# Designing a helical minibinder against a DUF985 protein

The target is a DUF985 domain-containing protein from unclassified Gammaproteobacteria, and the sequence used here may be just one domain of it. The site runs from a protruding loop, past a patch of hydrophobic side chains, to a group of short helices.

Target sequence: MKKAVKDLIEKLHLEAHIEGGYYKRTYRSSIKVQTDDKTRLINSAIYYLLESHDFSCWHRLKSDEIWHHYCGNHLIIYQIDAKGNFSSILLGNPLEHPNAVPQHNIPAGVWLAAKVVEPDSFSLVGCTVAPGFEFEDLEIGSQHNLLSQYPQHREIILELMHESVKDTATLISL

The binder has 73 residues and meets the site with two helices.

Starting design: MSEEEKKAKEEKKKKALQIIDANLLQFNKMLERAEEKLKKADGEDAKGFKAYIKKIEEVIEELEELKDEIENQ

Modelled complex:
């Protein structure tokens, strides 16, 4: 583990994330809003630290999610929208990575996954979720579920579920 | 089917099973971490982690079904 990563974990009081990497919930609003038939907090926020050997696996929320780059190298966010359109964005410091944006919005219902682009590196980001994050709103992407809905994206879906995958087209041809 | 085509098909099947096993390993690690967090949680946090564990278990089950399908081809 790099010294910079260890320093960030200590200084920001980060803890291990269930999906990999490190996080800390920094804000959970006490203001409530009504959505459909549910009450939710108006927003929540975390620090999220990813190293190159970790990634954020495919998931979607019923809330809008905003990713904010803070420091470290850039990461890539992959998206599959409700119509099945694939897209990607580089999140990072535009002064260091000319095609990067420092902030990116993922609308509710959009599938996303993310990883650090460069090897042997890390990224510290913020994630804000509005209405505030609740586990019951979280949907985890599965190979079976995502592959049956979006077979045209099979390669990238499988790639982001394990870092050692080199030829994801193998499952498509079976 | 030629011997080369037969060998290529078996190699693709082997790689597919390796990918699935790697994903099963990852989701089982996530399950263990979620269960550890549940032990320390109370109230609404515990309810949230129980829901998350169920979602992880569903993904593991789906991957195991996919593995069985590929193994029997």
């Amino acid at each position: 583990m790099k010294k910079a990563v260890k320093d960030l974990i200590e200084k920001l009081h980060l803890e291990a994330h269930i999906e990999g990497g490190y996080y800390k919930r920094t804000y959970r609003s006490s203001i409530k809003v009504q959505t459909d038939d549910k009450t939710r907090l108006i927003n929540s926020a975390i620090y999220y630290l990813l190293e190159s050997h970790d990634f954020s696996c495919w998931h979607r929320l019923k809330s809008d999610e905003i990713w904010h780059h803070y420091c470290g190298n850039h990461l890539i966010i992959y998206q599959i929208d409700a119509k099945g359109n694939f897209s990607s964005i580089l999140l990072g410091n535009p002064l260091e990575h000319p095609n990067a944006v420092p902030q990116h919005n993922i609308p509710a219902g959009v599938w996303l996954a993310a990883k650090v682009v460069e090897p042997d590196s890390f990224s510290l980001v913020g994630c804000t979720v509005a209405p505030g994050f609740e586990f019951e709103d979280l949907e985890i992407g599965s190979q079976h579920n995502l592959l049956s809905q979006y077979p045209q994206h099979r390669e990238i879906i499988l790639e982001l579920m394990h870092e050692s995958v080199k030829d994801t087209a193998t499952l498509i041809s079976l | 089917m030629s011997e080369e085509e037969k060998k290529a098909k078996e190699e693709k099947k082997k790689k597919a099973l390796q990918i699935i096993d790697a994903n099963l390993l990852q989701f089982n690690k996530m399950l263990e971490r979620a269960e550890e967090k549940l032990k320390k949680a109370d109230g609404e946090d515990a309810k949230g982690f129980k829901a998350y564990i169920k979602k992880i278990e569903e993904v593991i089950e789906e991957l195991e079904e996919l593995k069985d399908e590929i193994e029997n081809q």

All structures and binding outcomes here are computed predictions, with no laboratory measurement behind them. Each variant is made from the best design so far, the current lead, and compared with it.

## Around the target's I18 loop

What happens with A34T and K37E together? In the binder's first helix, A34 rests against target I18. K37 also touches I18, forms a salt bridge with target E15 and hydrogen-bonds to the backbone of target A16.

Prediction: The variant binds more weakly, and its placement is too uncertain to read contacts from. Glutamate may be repelled by E15, or branched threonine may crowd I18.

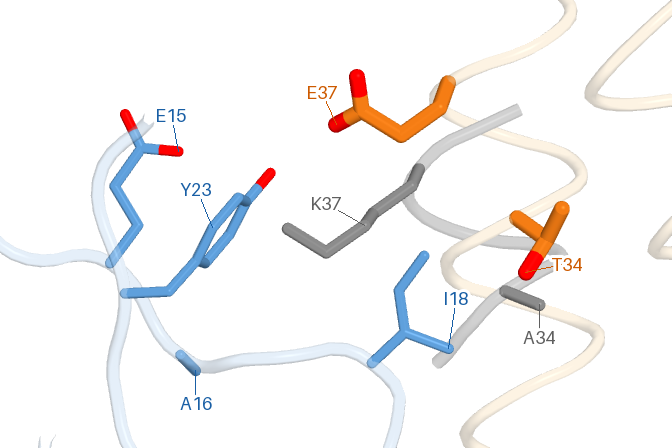
K37E and A34T near target E15, A16 and I18, with old side chains in gray, new ones in orange and target residues in blue. Here and below, any dashes link polar atoms that lie close in one sampled model; the description keeps to bonds found in a majority of the models.

How about A22L, R33H and Y52F? Binder A22 touches target H162, while R33 lies against target I18 and hydrogen-bonds to its backbone. Y52, in the second helix, contacts target I18, F135, L138 and I140 and hydrogen-bonds to E19.

Prediction: This is expected to be a weaker binder, with no reliable docking geometry. Histidine has less reach than arginine, phenylalanine lacks the hydroxyl and leucine needs extra room. Any of these could matter.

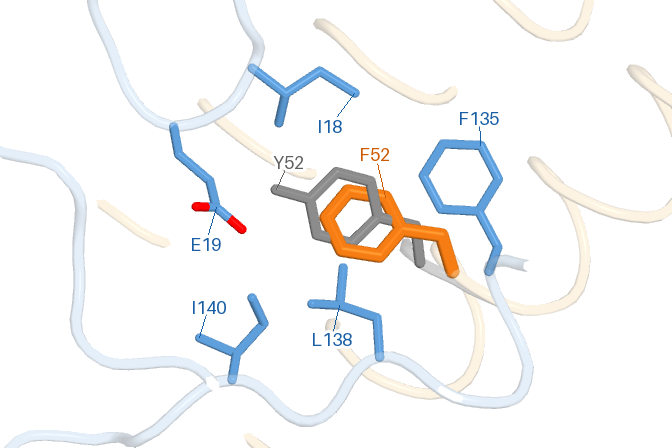
Y52F among target I18, E19, F135, L138 and I140.

What if K37V comes with G48L and F49Q? Binder K37 has its contacts with target E15, A16 and I18. G48 grazes target F135, and F49 lies against both I18 and F135.

Prediction: The combination is predicted to be harmful, and no clear binding mode emerges. A polar glutamine between two hydrophobic target residues is a plausible cause, although the other substitutions may contribute.

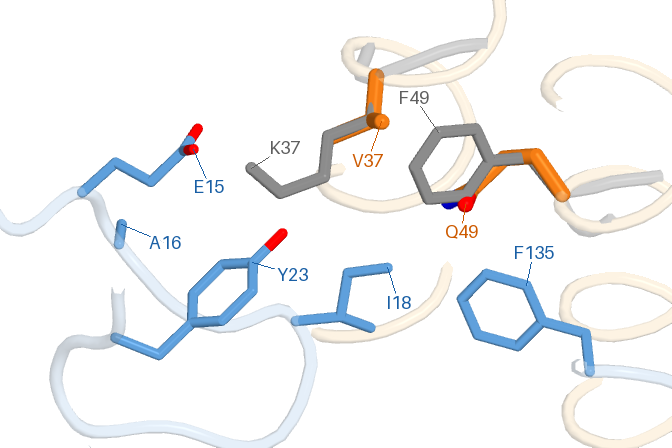
K37V and F49Q overlaid on the current lead's pose, near target E15, A16, I18 and F135.

## Along the target's F135 to L174 stretch

Is there room for two methionines, G48M and V59M? Binder G48 only brushes target F135, whereas V59 sits against target I140 and S142.

Prediction: The variant is predicted to bind worse, and its position on the target is uncertain. Either longer side chain could crowd the second helix away from the surface.

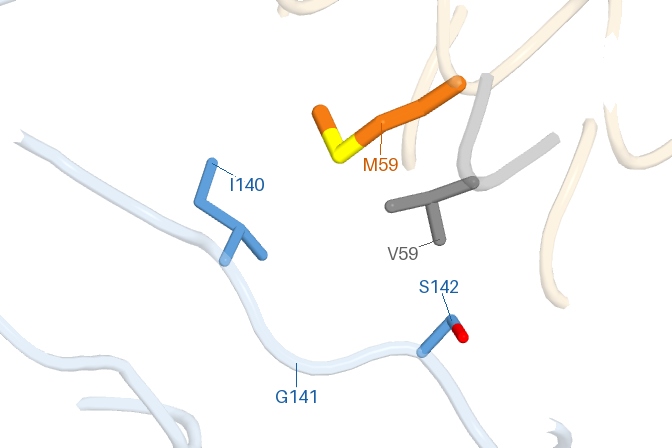
V59M beside target I140, G141 and S142.

What does Q73F do at the binder's C-terminus? The glutamine has only a faint contact with target L174.

Prediction: Binding is about the same, so the substitution is predicted to be harmless but is not kept. The ring settles on target L171 and L174, while binder N23 loses target M161 and binder E62 loses S142 and H144. The gains and losses may cancel.

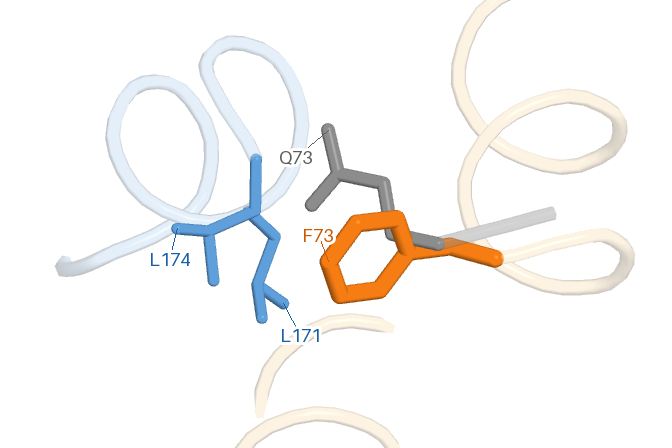
Q73F next to target L171 and L174.

What follows from enlarging two alanines, with A16M and A51I? Binder A16 contacts target L171, and A51 has no lasting contact with the target.

Prediction: The variant is predicted to bind more tightly and becomes the current lead, carrying both substitutions forward. I51 lies against target F135 and E136, while M16 only skims target R154 and L158. Extra hydrophobic coverage by isoleucine is an appealing explanation, but neither change is tested alone.

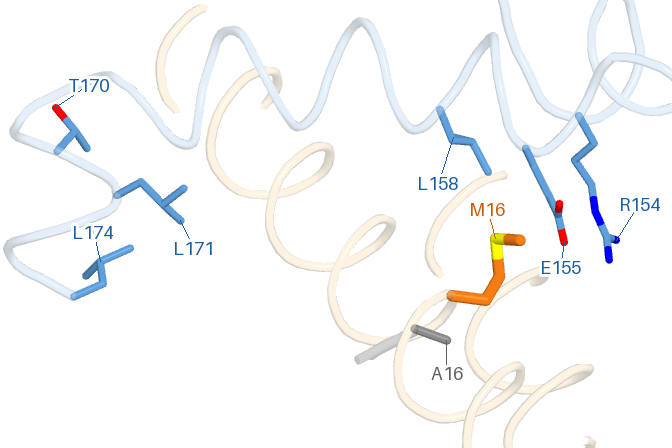
A16M near target R154, L158 and L171.

Does it matter if E62D shortens an acidic side chain by one carbon? Binder E62 hydrogen-bonds to target S142 and to the backbone of Q143 and H144.

Prediction: The change is predicted to be neutral, and the current lead stays. Aspartate makes only glancing contact with target S142, H144 and N145, suggesting that the hydrogen bonds add little. Exposed polar groups can often bond to water just as well.

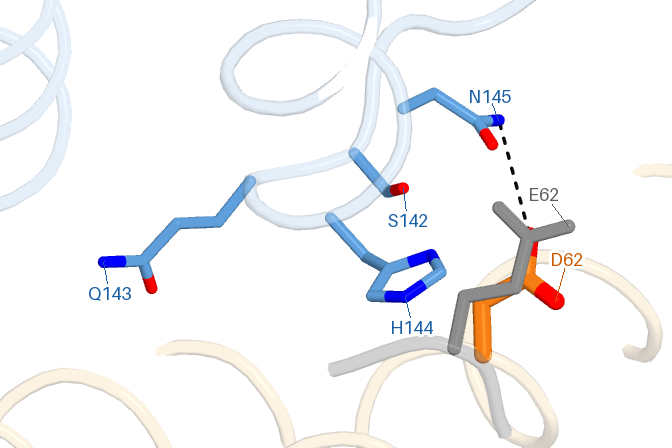
E62D beside target S142, Q143, H144 and N145.

What should we expect from Q26Y, K29S and K55V? Binder Q26 brushes target E19, and K29 has no regular partner on the target. K55 lies along target E136 and L138 and hydrogen-bonds to the L138 backbone.

Prediction: The variant is predicted to bind far more weakly, with no trustworthy arrangement of the complex. Valine cannot reproduce lysine's reach or its side-chain hydrogen bond, which makes K55V a suspect. The bulky tyrosine, or serine's lower helix propensity, could also contribute.

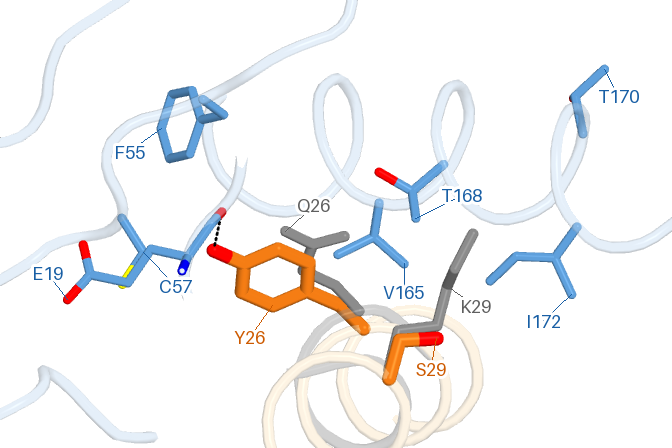
Q26Y and K29S with target E19, F55, C57 and V165 among the residues drawn.

And A34K with E62F and E65I? Binder A34 sits against target I18, E62 makes its hydrogen bonds along target S142 to H144, and E65 has no consistent contact.

Prediction: This is expected to be a much weaker binder, and its contacts cannot be assigned. Since E62D gives up those hydrogen bonds harmlessly, their loss is an unlikely explanation. Bulk at 34 or 62, or the replacement of two surface charges by hydrophobic groups, seems more plausible.

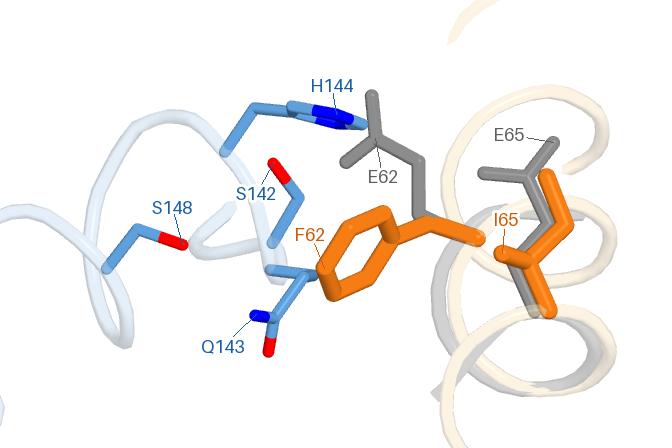
E62F and E65I superimposed on the current lead's pose, near target S142, Q143, H144 and S148.

## Facing target H144

What comes of trimming a leucine with L66A? Binder L66, late in the second helix, loosely touches target Q143, L147 and R154.

Prediction: L66A is predicted to be helpful and joins the current lead. The binder shifts, bringing its A66 and I20 against target H144 and its I19 against target L147 and M161. Binder I19 leaves H162, N23 leaves M161, and E62 loses its bond to S142. The smaller side chain probably lets both helices settle around H144.

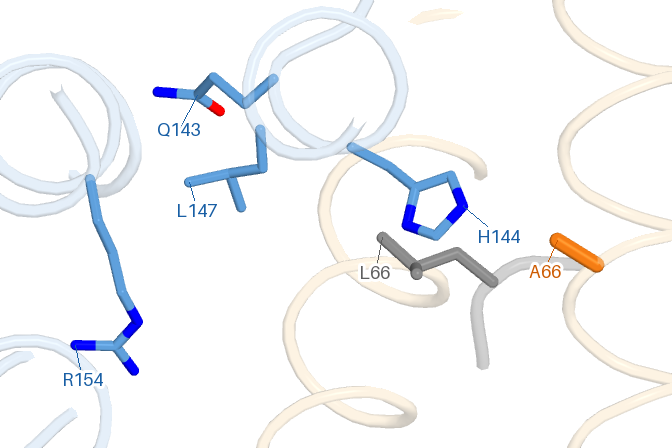
L66A near target Q143, H144, L147 and R154.

How does the same position respond to A66H? The binder's alanine rests directly on target H144.

Prediction: The variant is predicted to bind worse. Histidine still touches H144, and binder V59 gains contact with target S142. However, binder I19 loses M161, and N23 loses both S142 and a hydrogen bond to the H144 backbone. As with leucine, a larger residue here seems to disturb how the neighboring helix sits.

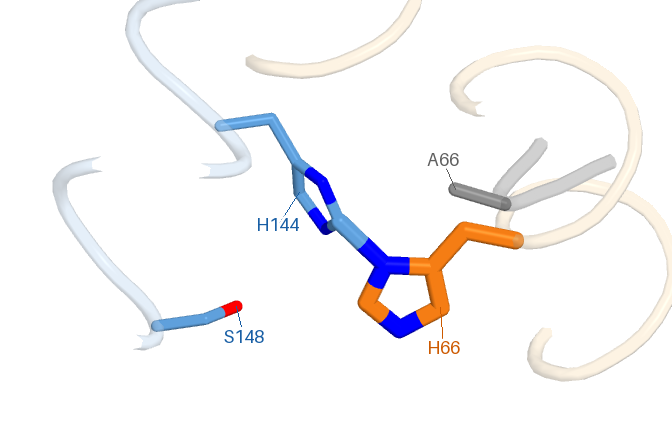
A66H beside target H144 and S148.

## The hydrophobic patch and its borders

What does a larger ring, Y52W, do? Binder Y52 touches target I18, E19, F135, L138 and I140, and hydrogen-bonds to E19.

Prediction: The variant is predicted to bind more weakly. Tryptophan reaches target H17 but gives up I140 and the hydrogen bond, and binder F49 loses target F135. The wider ring appears to fit the patch less well and to unsettle its neighbor.

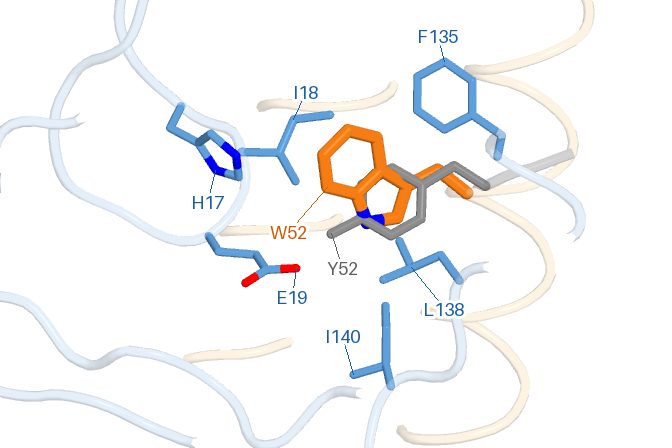
Y52W among target H17, I18, E19, F135, L138 and I140.

What about K29E, G48I and L63V together? Binder K29 makes no persistent contact, G48 grazes target F135, and L63 lies on target S142 and H144.

Prediction: The set is predicted to be very harmful, leaving the binder's placement unresolved. Valine may fall short of the surface that leucine reaches. This is also the third weaker variant with a large residue at 48, which hints at limited room there, though other substitutions always accompany it.

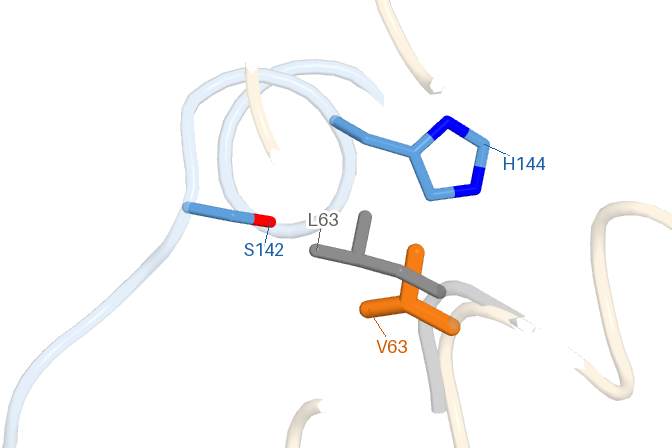
L63V laid onto the current lead's pose, beside target S142 and H144.

How do E32K, K37F and E62D fare? Binder E32 has no stable target contact, and E62 now hydrogen-bonds to target N145. K37 still has its salt bridge to target E15, its bond to the A16 backbone and its contact with I18.

Prediction: The variant is expected to be a stronger binder, and all three substitutions enter the current lead. F37 lies across target A16, H17 and I18, while K32 and D62 make no steady contact. Binder R33 gains a hydrogen bond to the H17 backbone. Binder M30 and R33 stop packing against I18, and the salt bridge from binder D45 to target R25 disappears.

The ring's coverage of the loop is the likeliest benefit, though it is not isolated and the charge change at 32 could help. The E15 salt bridge appears dispensable, so its loss alone probably does not explain the variants containing K37E or K37V.

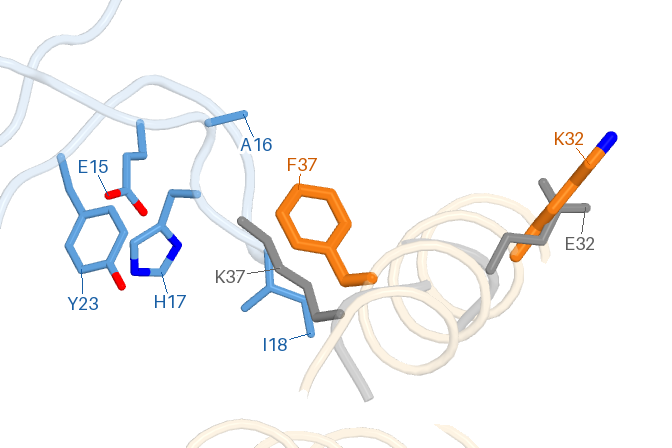
K37F and E32K near target E15, A16, H17 and I18.

What does an added hydroxyl do in F49Y? Binder F49 spans target I18 and F135.

Prediction: The variant is predicted to bind about equally well, and the current lead keeps phenylalanine. Tyrosine maintains both contacts, suggesting that the ring does the work.

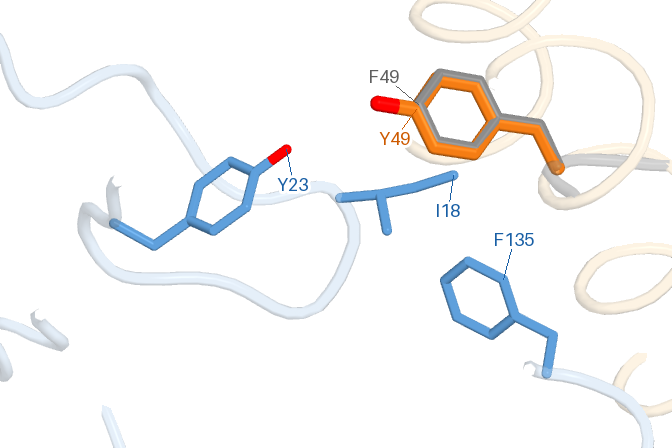
F49Y with target I18, Y23 and F135.

And what of F49L, which puts an aliphatic side chain in place of that ring against target I18 and F135?

Prediction: The variant is predicted to bind far worse. Leucine retains I18 but misses F135, and binder A34 also loses I18. Binder Y52 gains a hydrogen bond to target E19, which does not compensate. Hydrophobicity alone seems insufficient here without an aromatic ring's size and shape.

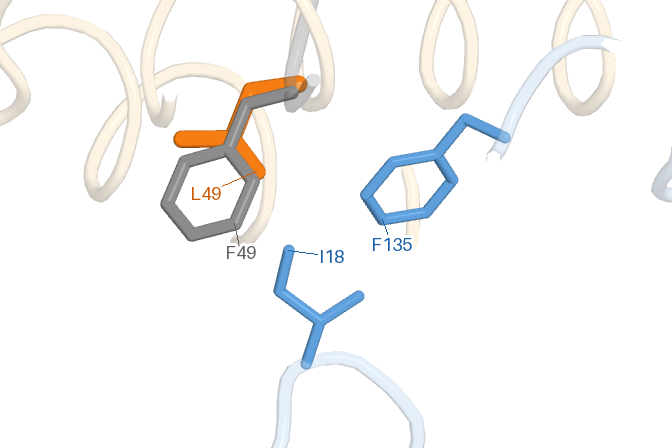
F49L with target I18 and F135.

## What this target wants from a binder

The best design carries A16M, E32K, K37F, A51I, E62D and L66A. It is predicted to bind far more tightly than the starting design, with a confidently modelled interface.

Final design: MSEEEKKAKEEKKKKMLQIIDANLLQFNKMLKRAEEFLKKADGEDAKGFKIYIKKIEEVIEDLEEAKDEIENQ

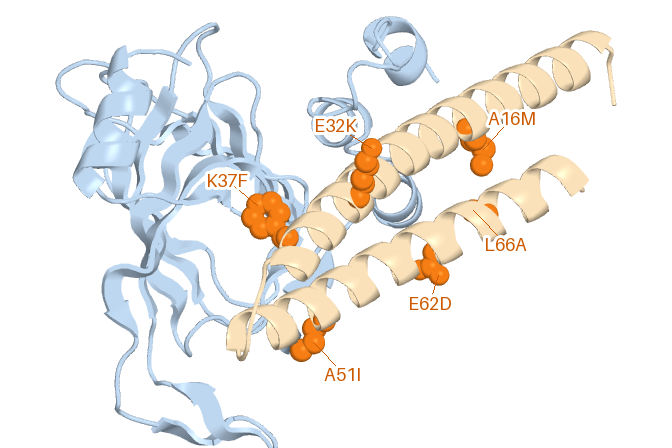
The whole final complex, with the target in pale blue, the binder in pale orange and side chains that differ from the start as orange spheres.

The predictions favor aromatic coverage of target I18 and F135: phenylalanine or tyrosine at binder position 49, and tyrosine at 52, which also reaches L138 and I140. Binder F37 on the loop and I51 on F135 extend this coverage, although each arrives with other substitutions. Binder R33 and K55 border it with hydrogen bonds to the target backbone.

Around target H144, the predictions favor a small alanine at binder position 66, with I19, I20 and L63 supplying hydrophobic contact and N23 supplying hydrogen bonds. The hydrogen bonds of binder E62 appear optional, and a ring at 73 brings no net gain.

The clearest things to avoid, by these predictions, are leucine at binder position 49, tryptophan at 52, and leucine or histidine at 66. Larger residues at 34 and 48, and valine at 55 or 63, also call for caution, although that evidence comes only from combined substitutions.